Designing a minibinder against a DUF1292 protein

A surface that mixes aromatic rings, aliphatic side chains and acidic groups poses a chemical problem: a binder must cover the greasy parts without stripping water from polar groups that then find no partner. The target here, a DUF1292 domain-containing protein from Negativicutes, presented such a surface. Every structure and binding outcome described below was computed, not measured.

Target sequence: MKVRYIGPNQGVDAFTSNKIYAVVGVKVPWIKIIDDSGEDYVYLINEPRLLDSEVSGKFEIVEDDENGTLKKAFDEAKKWANPN

Starting binder, 93 residues: QNISEEDEEILSEAKELIDQIIAESDEETAEKLREAFGSMDSSGSGDDRKVENVIADLVPEKLAGKAQKLLQLMTRLRTESRKLFKEFLRYLQ

In the starting model, binder helix 3 lay against target Trp30, Tyr41 and Val42, with salt bridges nearby. Helix 4 reached target Pro29, Trp30, Leu44, Leu51 and Trp80. Each mutant was made from and compared with the current lead, initially this design. Mutated residues always belong to the binder.

Asp47→Ala with Gly65→Tyr lowered predicted affinity. Loop residue Asp47 had made no lasting contact, and Gly65, in helix 4, had only grazed target Trp80. The mutant could not be placed reliably, so neither mutation could be singled out.

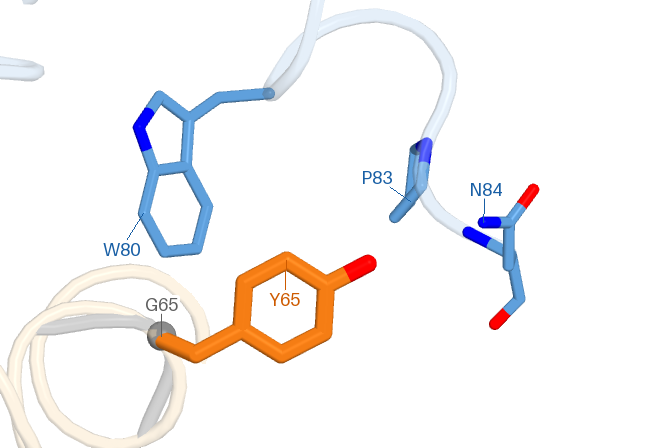
Gly65→Tyr is overlaid on the earlier pose, with the old residue gray, the new one orange, and target Trp80, Pro83 and Asn84 blue. The close-ups each come from a single predicted structure, whose polar contacts are dashed; some don't hold up in repeat predictions, and the text doesn't count them.

Gln72→Glu left predicted affinity about the same and was not kept. Neither the amide nor the acid engaged the target steadily from this helix 4 position.

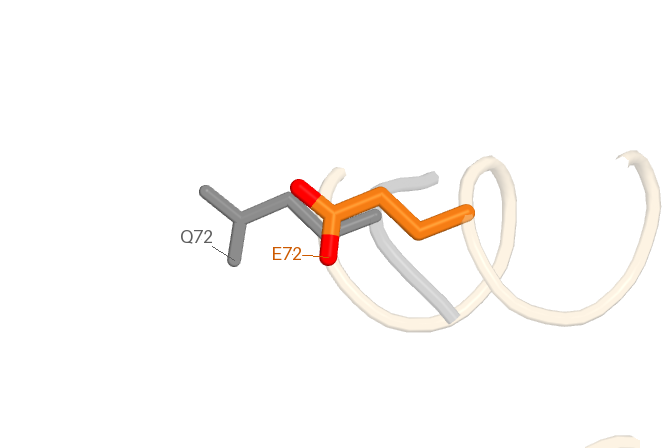
Gln72→Glu is shown with no target residue near enough to draw.

Gln68→Tyr made little difference to the modelled interaction. The helix 4 glutamine had rested against target Pro29 and Leu44. Tyrosine kept Leu44, exchanged Pro29 for Ala81 and hydrogen-bonded to target Glu47, apparently an even trade. The current lead stayed.

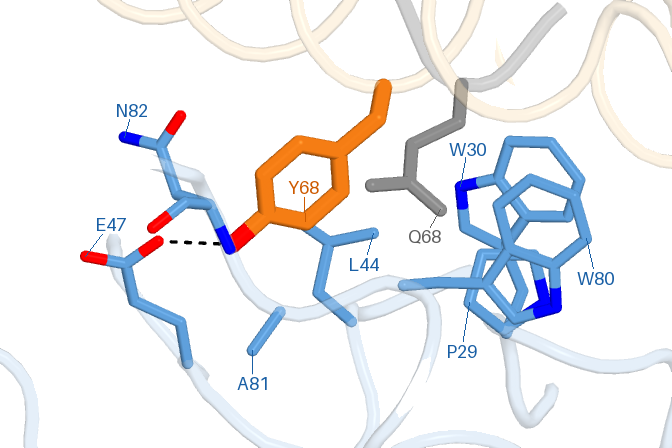
Gln68→Tyr appears among target Pro29, Leu44, Glu47 and Ala81.

With Ile10→Thr, Asn53→Thr and Gly65→Phe, the modelled interface deteriorated. Ile10, in helix 1, had no steady target partner, whereas Asn53, in helix 3, had hydrogen-bonded to the backbone of target Asp40 and Val42. No dependable pose emerged to reveal the cause.

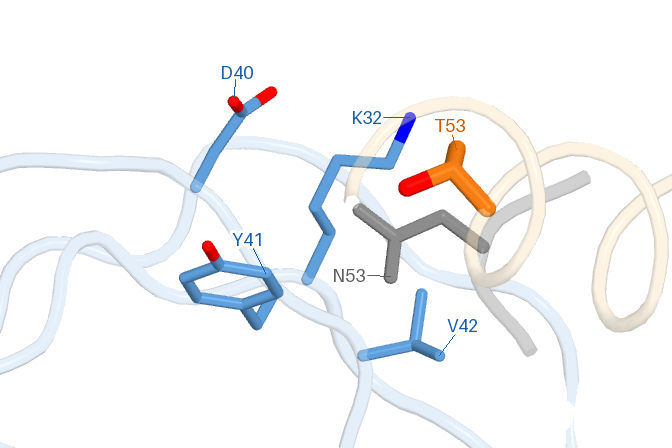
Asn53→Thr is shown beside target Asp40, Tyr41 and Val42.

The combination of Asp47→Pro, Ala56→Leu and Leu71→Phe was computed to be unfavorable. Ala56 in helix 3 and Leu71 in helix 4 had both touched target Trp30. Larger side chains might have crowded that ring, or proline might have strained the loop, but the pose was too uncertain to tell.

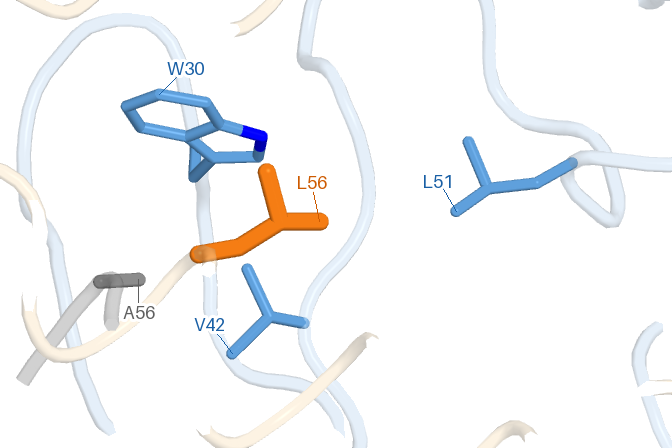
Ala56→Leu is drawn with target Trp30, Val42 and Leu51.

Gly65→Tyr alone made predicted affinity far higher, and this mutant became the current lead. Tyrosine lay against target Trp80, plausibly burying surface that glycine could not cover. The binder also shifted, gaining nonpolar contacts with target Trp30, Val42 and Leu50 while losing polar ones to Lys32, Tyr43 and the Leu51 backbone. The gain therefore may not have come solely from the ring. In hindsight, Asp47→Ala was implicated in the first mutant's decline.

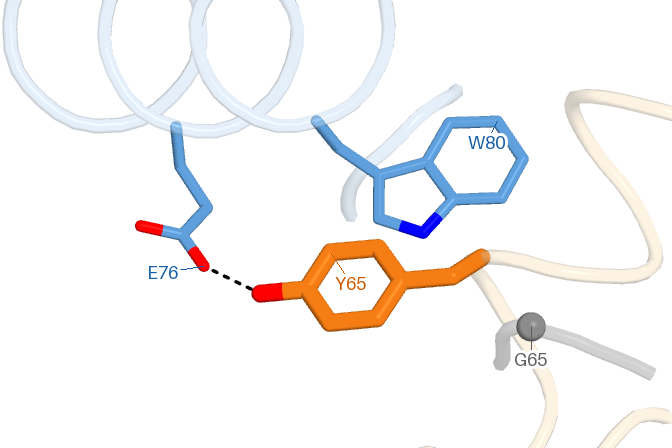
Gly65→Tyr is shown near target Glu76 and Trp80.

Gly46→Lys with Thr79→Lys strengthened the modelled interaction, and both were carried forward. Neither lysine, in the loop or in helix 4, held a steady target contact, and a hydrogen bond from Thr79 to target Glu54 disappeared. The contacts did not explain the gain, although added positive charge might suit this acidic target.

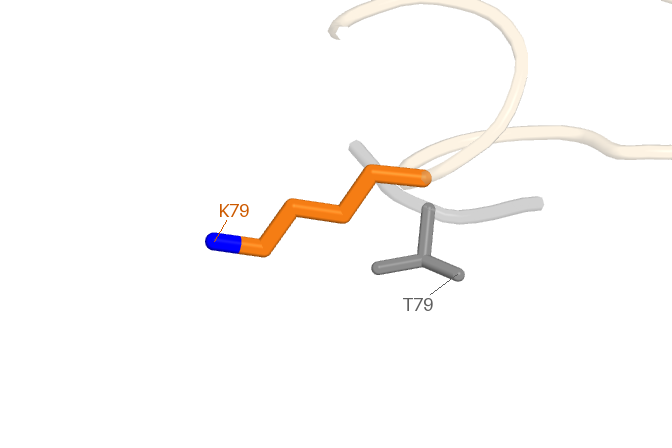
Thr79→Lys is shown with the old binder overlaid on the new pose and no target residue in range.

Asn53→Thr on its own left predicted affinity essentially unchanged and was not adopted. Threonine kept the hydrogen bond to the target's Val42 backbone and nestled against that residue, but lost the bond to Asp40. New contacts elsewhere, with target Trp30 and Leu51, may have compensated.

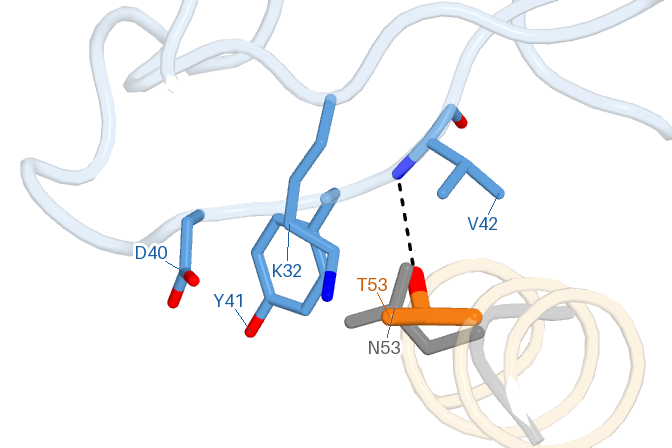
Asn53→Thr appears with target Lys32, Asp40, Tyr41 and Val42.

Asn53→Thr, Gln72→Glu and Thr75→Val together were computed to be neutral, so the current lead stood. Thr53 behaved as before, and Val75, in helix 4, met target Leu51 and Asp52. Glu72 formed a salt bridge with target Arg49 but also approached target Glu47, so repulsion may have offset attraction.

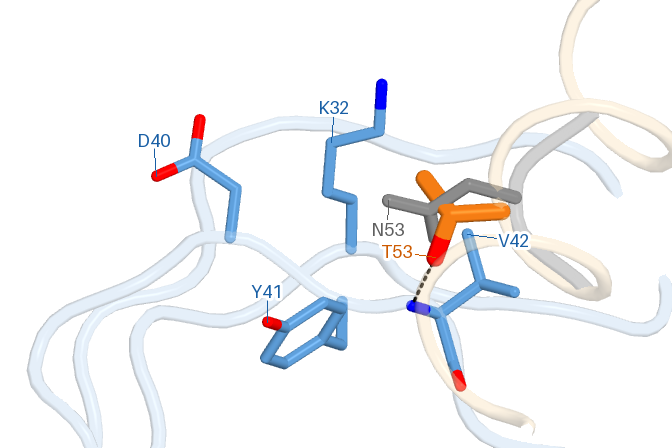
Asn53→Thr is drawn alongside target Asp40, Tyr41 and Val42.

After Asn53→His, Tyr65→His and Leu71→Phe, predicted affinity was far lower. In the current lead, Tyr65 had covered target Pro29, Leu44, Trp80 and Ala81, Leu71 had touched target Leu51, and Asn53 had bonded to the target backbone. Disturbing all these sites may have been too much, but no trustworthy pose showed how.

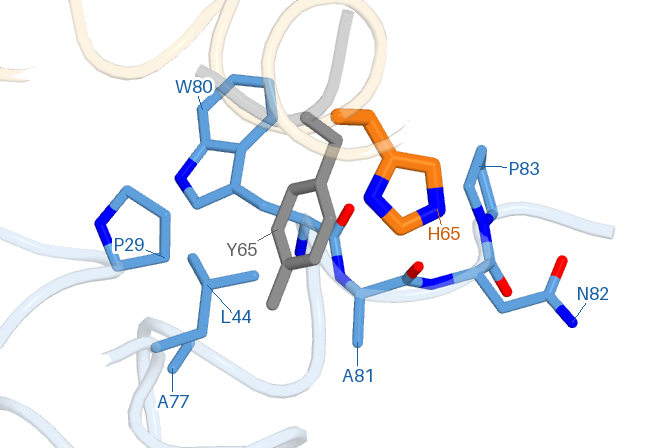
Tyr65→His is overlaid on the earlier pose among target Pro29, Leu44, Trp80 and Ala81.

Pairing Val51→Ala with Asn53→Thr weakened the modelled interaction. Position 51, in helix 3, had no steady target contact either way, yet packing against target Pro29 and Leu51 was lost elsewhere, despite new salt bridges from binder Lys46. Since Thr53 alone had been neutral, Val51 may have supported the binder's own fold.

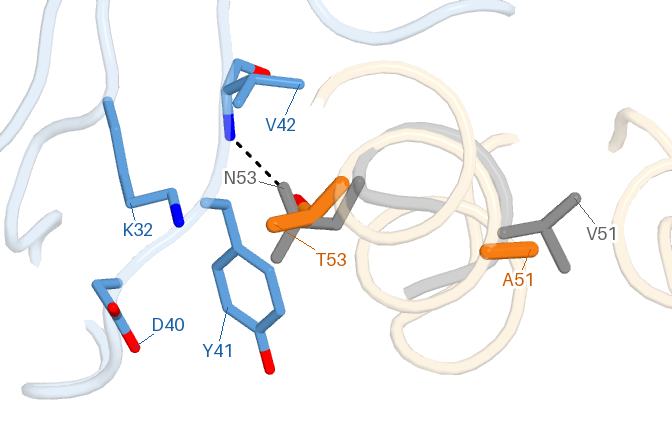
Asn53→Thr and Val51→Ala are shown with target Asp40, Tyr41 and Val42.

Ala56→Phe was expected to hurt binding, according to its model. Alanine had fitted against target Trp30 and Val42, and phenylalanine additionally reached Gly25, Val26 and Lys32. However, binder Glu52 lost its packing against target Val42 and Leu51, and binder Arg49 lost a hydrogen bond to the target's Asp13 backbone. The ring probably won its contacts by displacing the rest of helix 3.

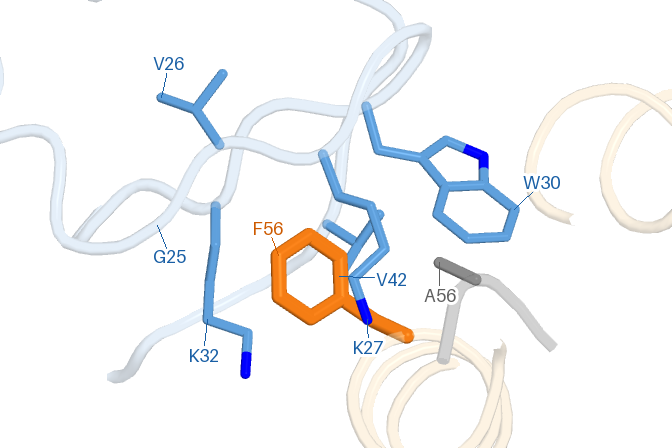
Ala56→Phe sits among target Gly25, Val26, Lys27, Trp30, Lys32 and Val42.

With Asn53→His and Asp57→Tyr, the modelled interface deteriorated sharply. Both original helix 3 residues had made backbone-involving hydrogen bonds, Asp57 with target Lys27. The mutant could not be positioned with confidence. His53 had now appeared in two steep declines, which made it suspect, although it was not tested alone.

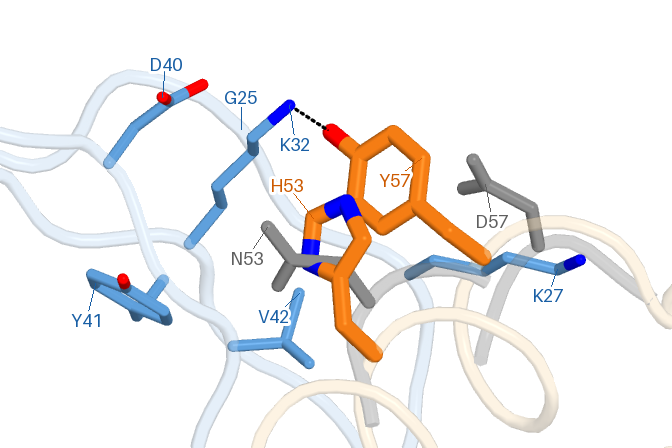
Asn53→His and Asp57→Tyr appear near target Lys27, Lys32, Asp40 and Val42.

Glu52→Arg, Asn53→Thr and Tyr65→Gly together raised predicted affinity, and all were carried into the current lead. Glu52, in helix 3, had touched target Val42 and Leu51. Arginine stretched along target Trp30, Tyr43 and Leu51 and hydrogen-bonded to the backbone of target Val42 and Arg49. Unlike glutamate, it can donate hydrogen bonds to carbonyls from its side chain. Thr53 leaned on target Val42. Gly65 gave up the tyrosine's contacts, but binder Glu61 gained a hydrogen bond to target Trp80, while binder Gln72 and Thr75 engaged target Leu51. This mutant alone could not apportion the credit.

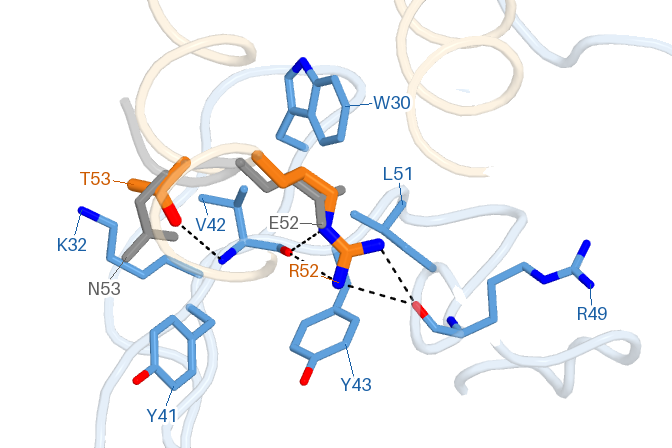
Glu52→Arg and Asn53→Thr are drawn with target Trp30, Val42, Tyr43, Arg49 and Leu51.

Arg52→Ala made the modelled interaction weaker. Alanine only brushed target Val42 and Leu51, and binder Glu61 lost its hold on target Trp80. This single mutation supported the inference that arginine's reach and hydrogen bonding mattered.

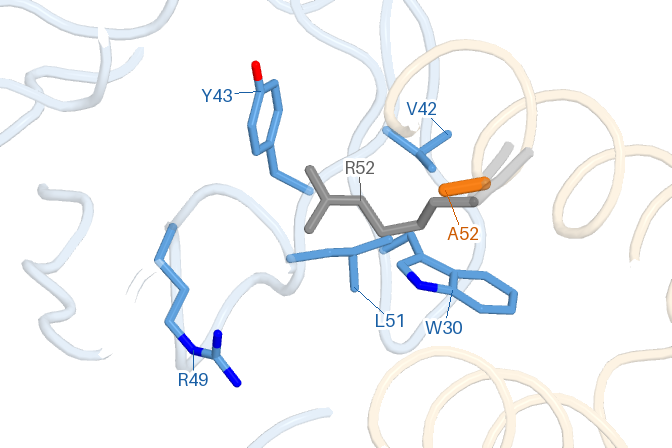
Arg52→Ala is shown with target Trp30, Val42, Tyr43, Arg49 and Leu51.

Arg49→Ala, Ala56→Ser and Glu61→Gln were jointly computed to be unfavorable. Binder Arg49, in helix 3, had formed salt bridges with target Asp13 and Asp35, whereas alanine retained only contact with Tyr41. Ser56 kept target Trp30 but lost Val42. Gln61, in helix 4, hydrogen-bonded to the target's Val28 backbone instead of Trp80. Lost charge pairing was a plausible cause, though not an isolated one.

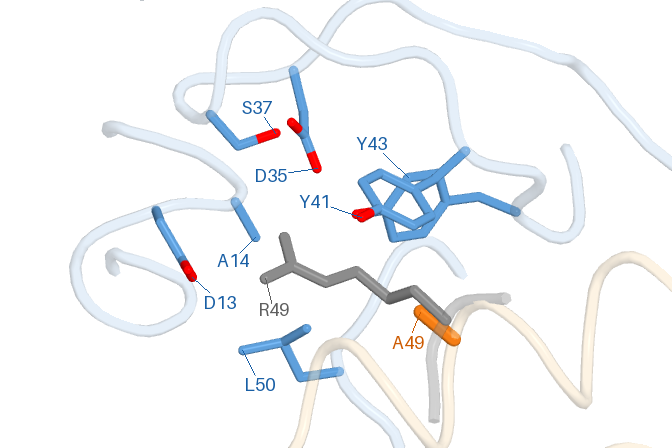
Arg49→Ala appears beside target Asp13, Asp35, Tyr41 and Leu50.

The best design overall carried Gly46→Lys, Glu52→Arg, Asn53→Thr and Thr79→Lys, with position 65 back at glycine. Its interface was modelled confidently, and its predicted affinity was far higher than at the start.

Final sequence: QNISEEDEEILSEAKELIDQIIAESDEETAEKLREAFGSMDSSGSKDDRKVRTVIADLVPEKLAGKAQKLLQLMTRLRKESRKLFKEFLRYLQ

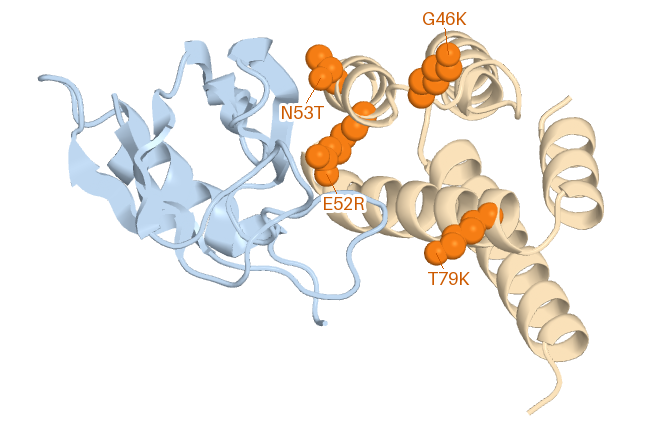
The final complex shows the target in pale blue and the binder in pale orange, with side chains that differ from the start as orange spheres.

The predictions favored a binder whose helix 3 offered long, positive side chains: Arg52 against target Trp30, Tyr43, Leu51 and nearby backbone, and, on less direct evidence, Arg49 against target Asp13 and Asp35. They favored compact residues facing target Val42, with asparagine or threonine at 53 and alanine at 56. On helix 4, positions 68, 71, 72 and 75 gathered around target Leu51, while target Pro29 and Trp80 were covered by Tyr65 in one arrangement and Glu61 in another. Lysines at 46 and 79 were favorable as a pair. The predictions argued against a bulky ring at 56 or alanine at 52 and, from combined mutations only, against histidine at 53 or trimming binder Asp47 or Val51 to alanine.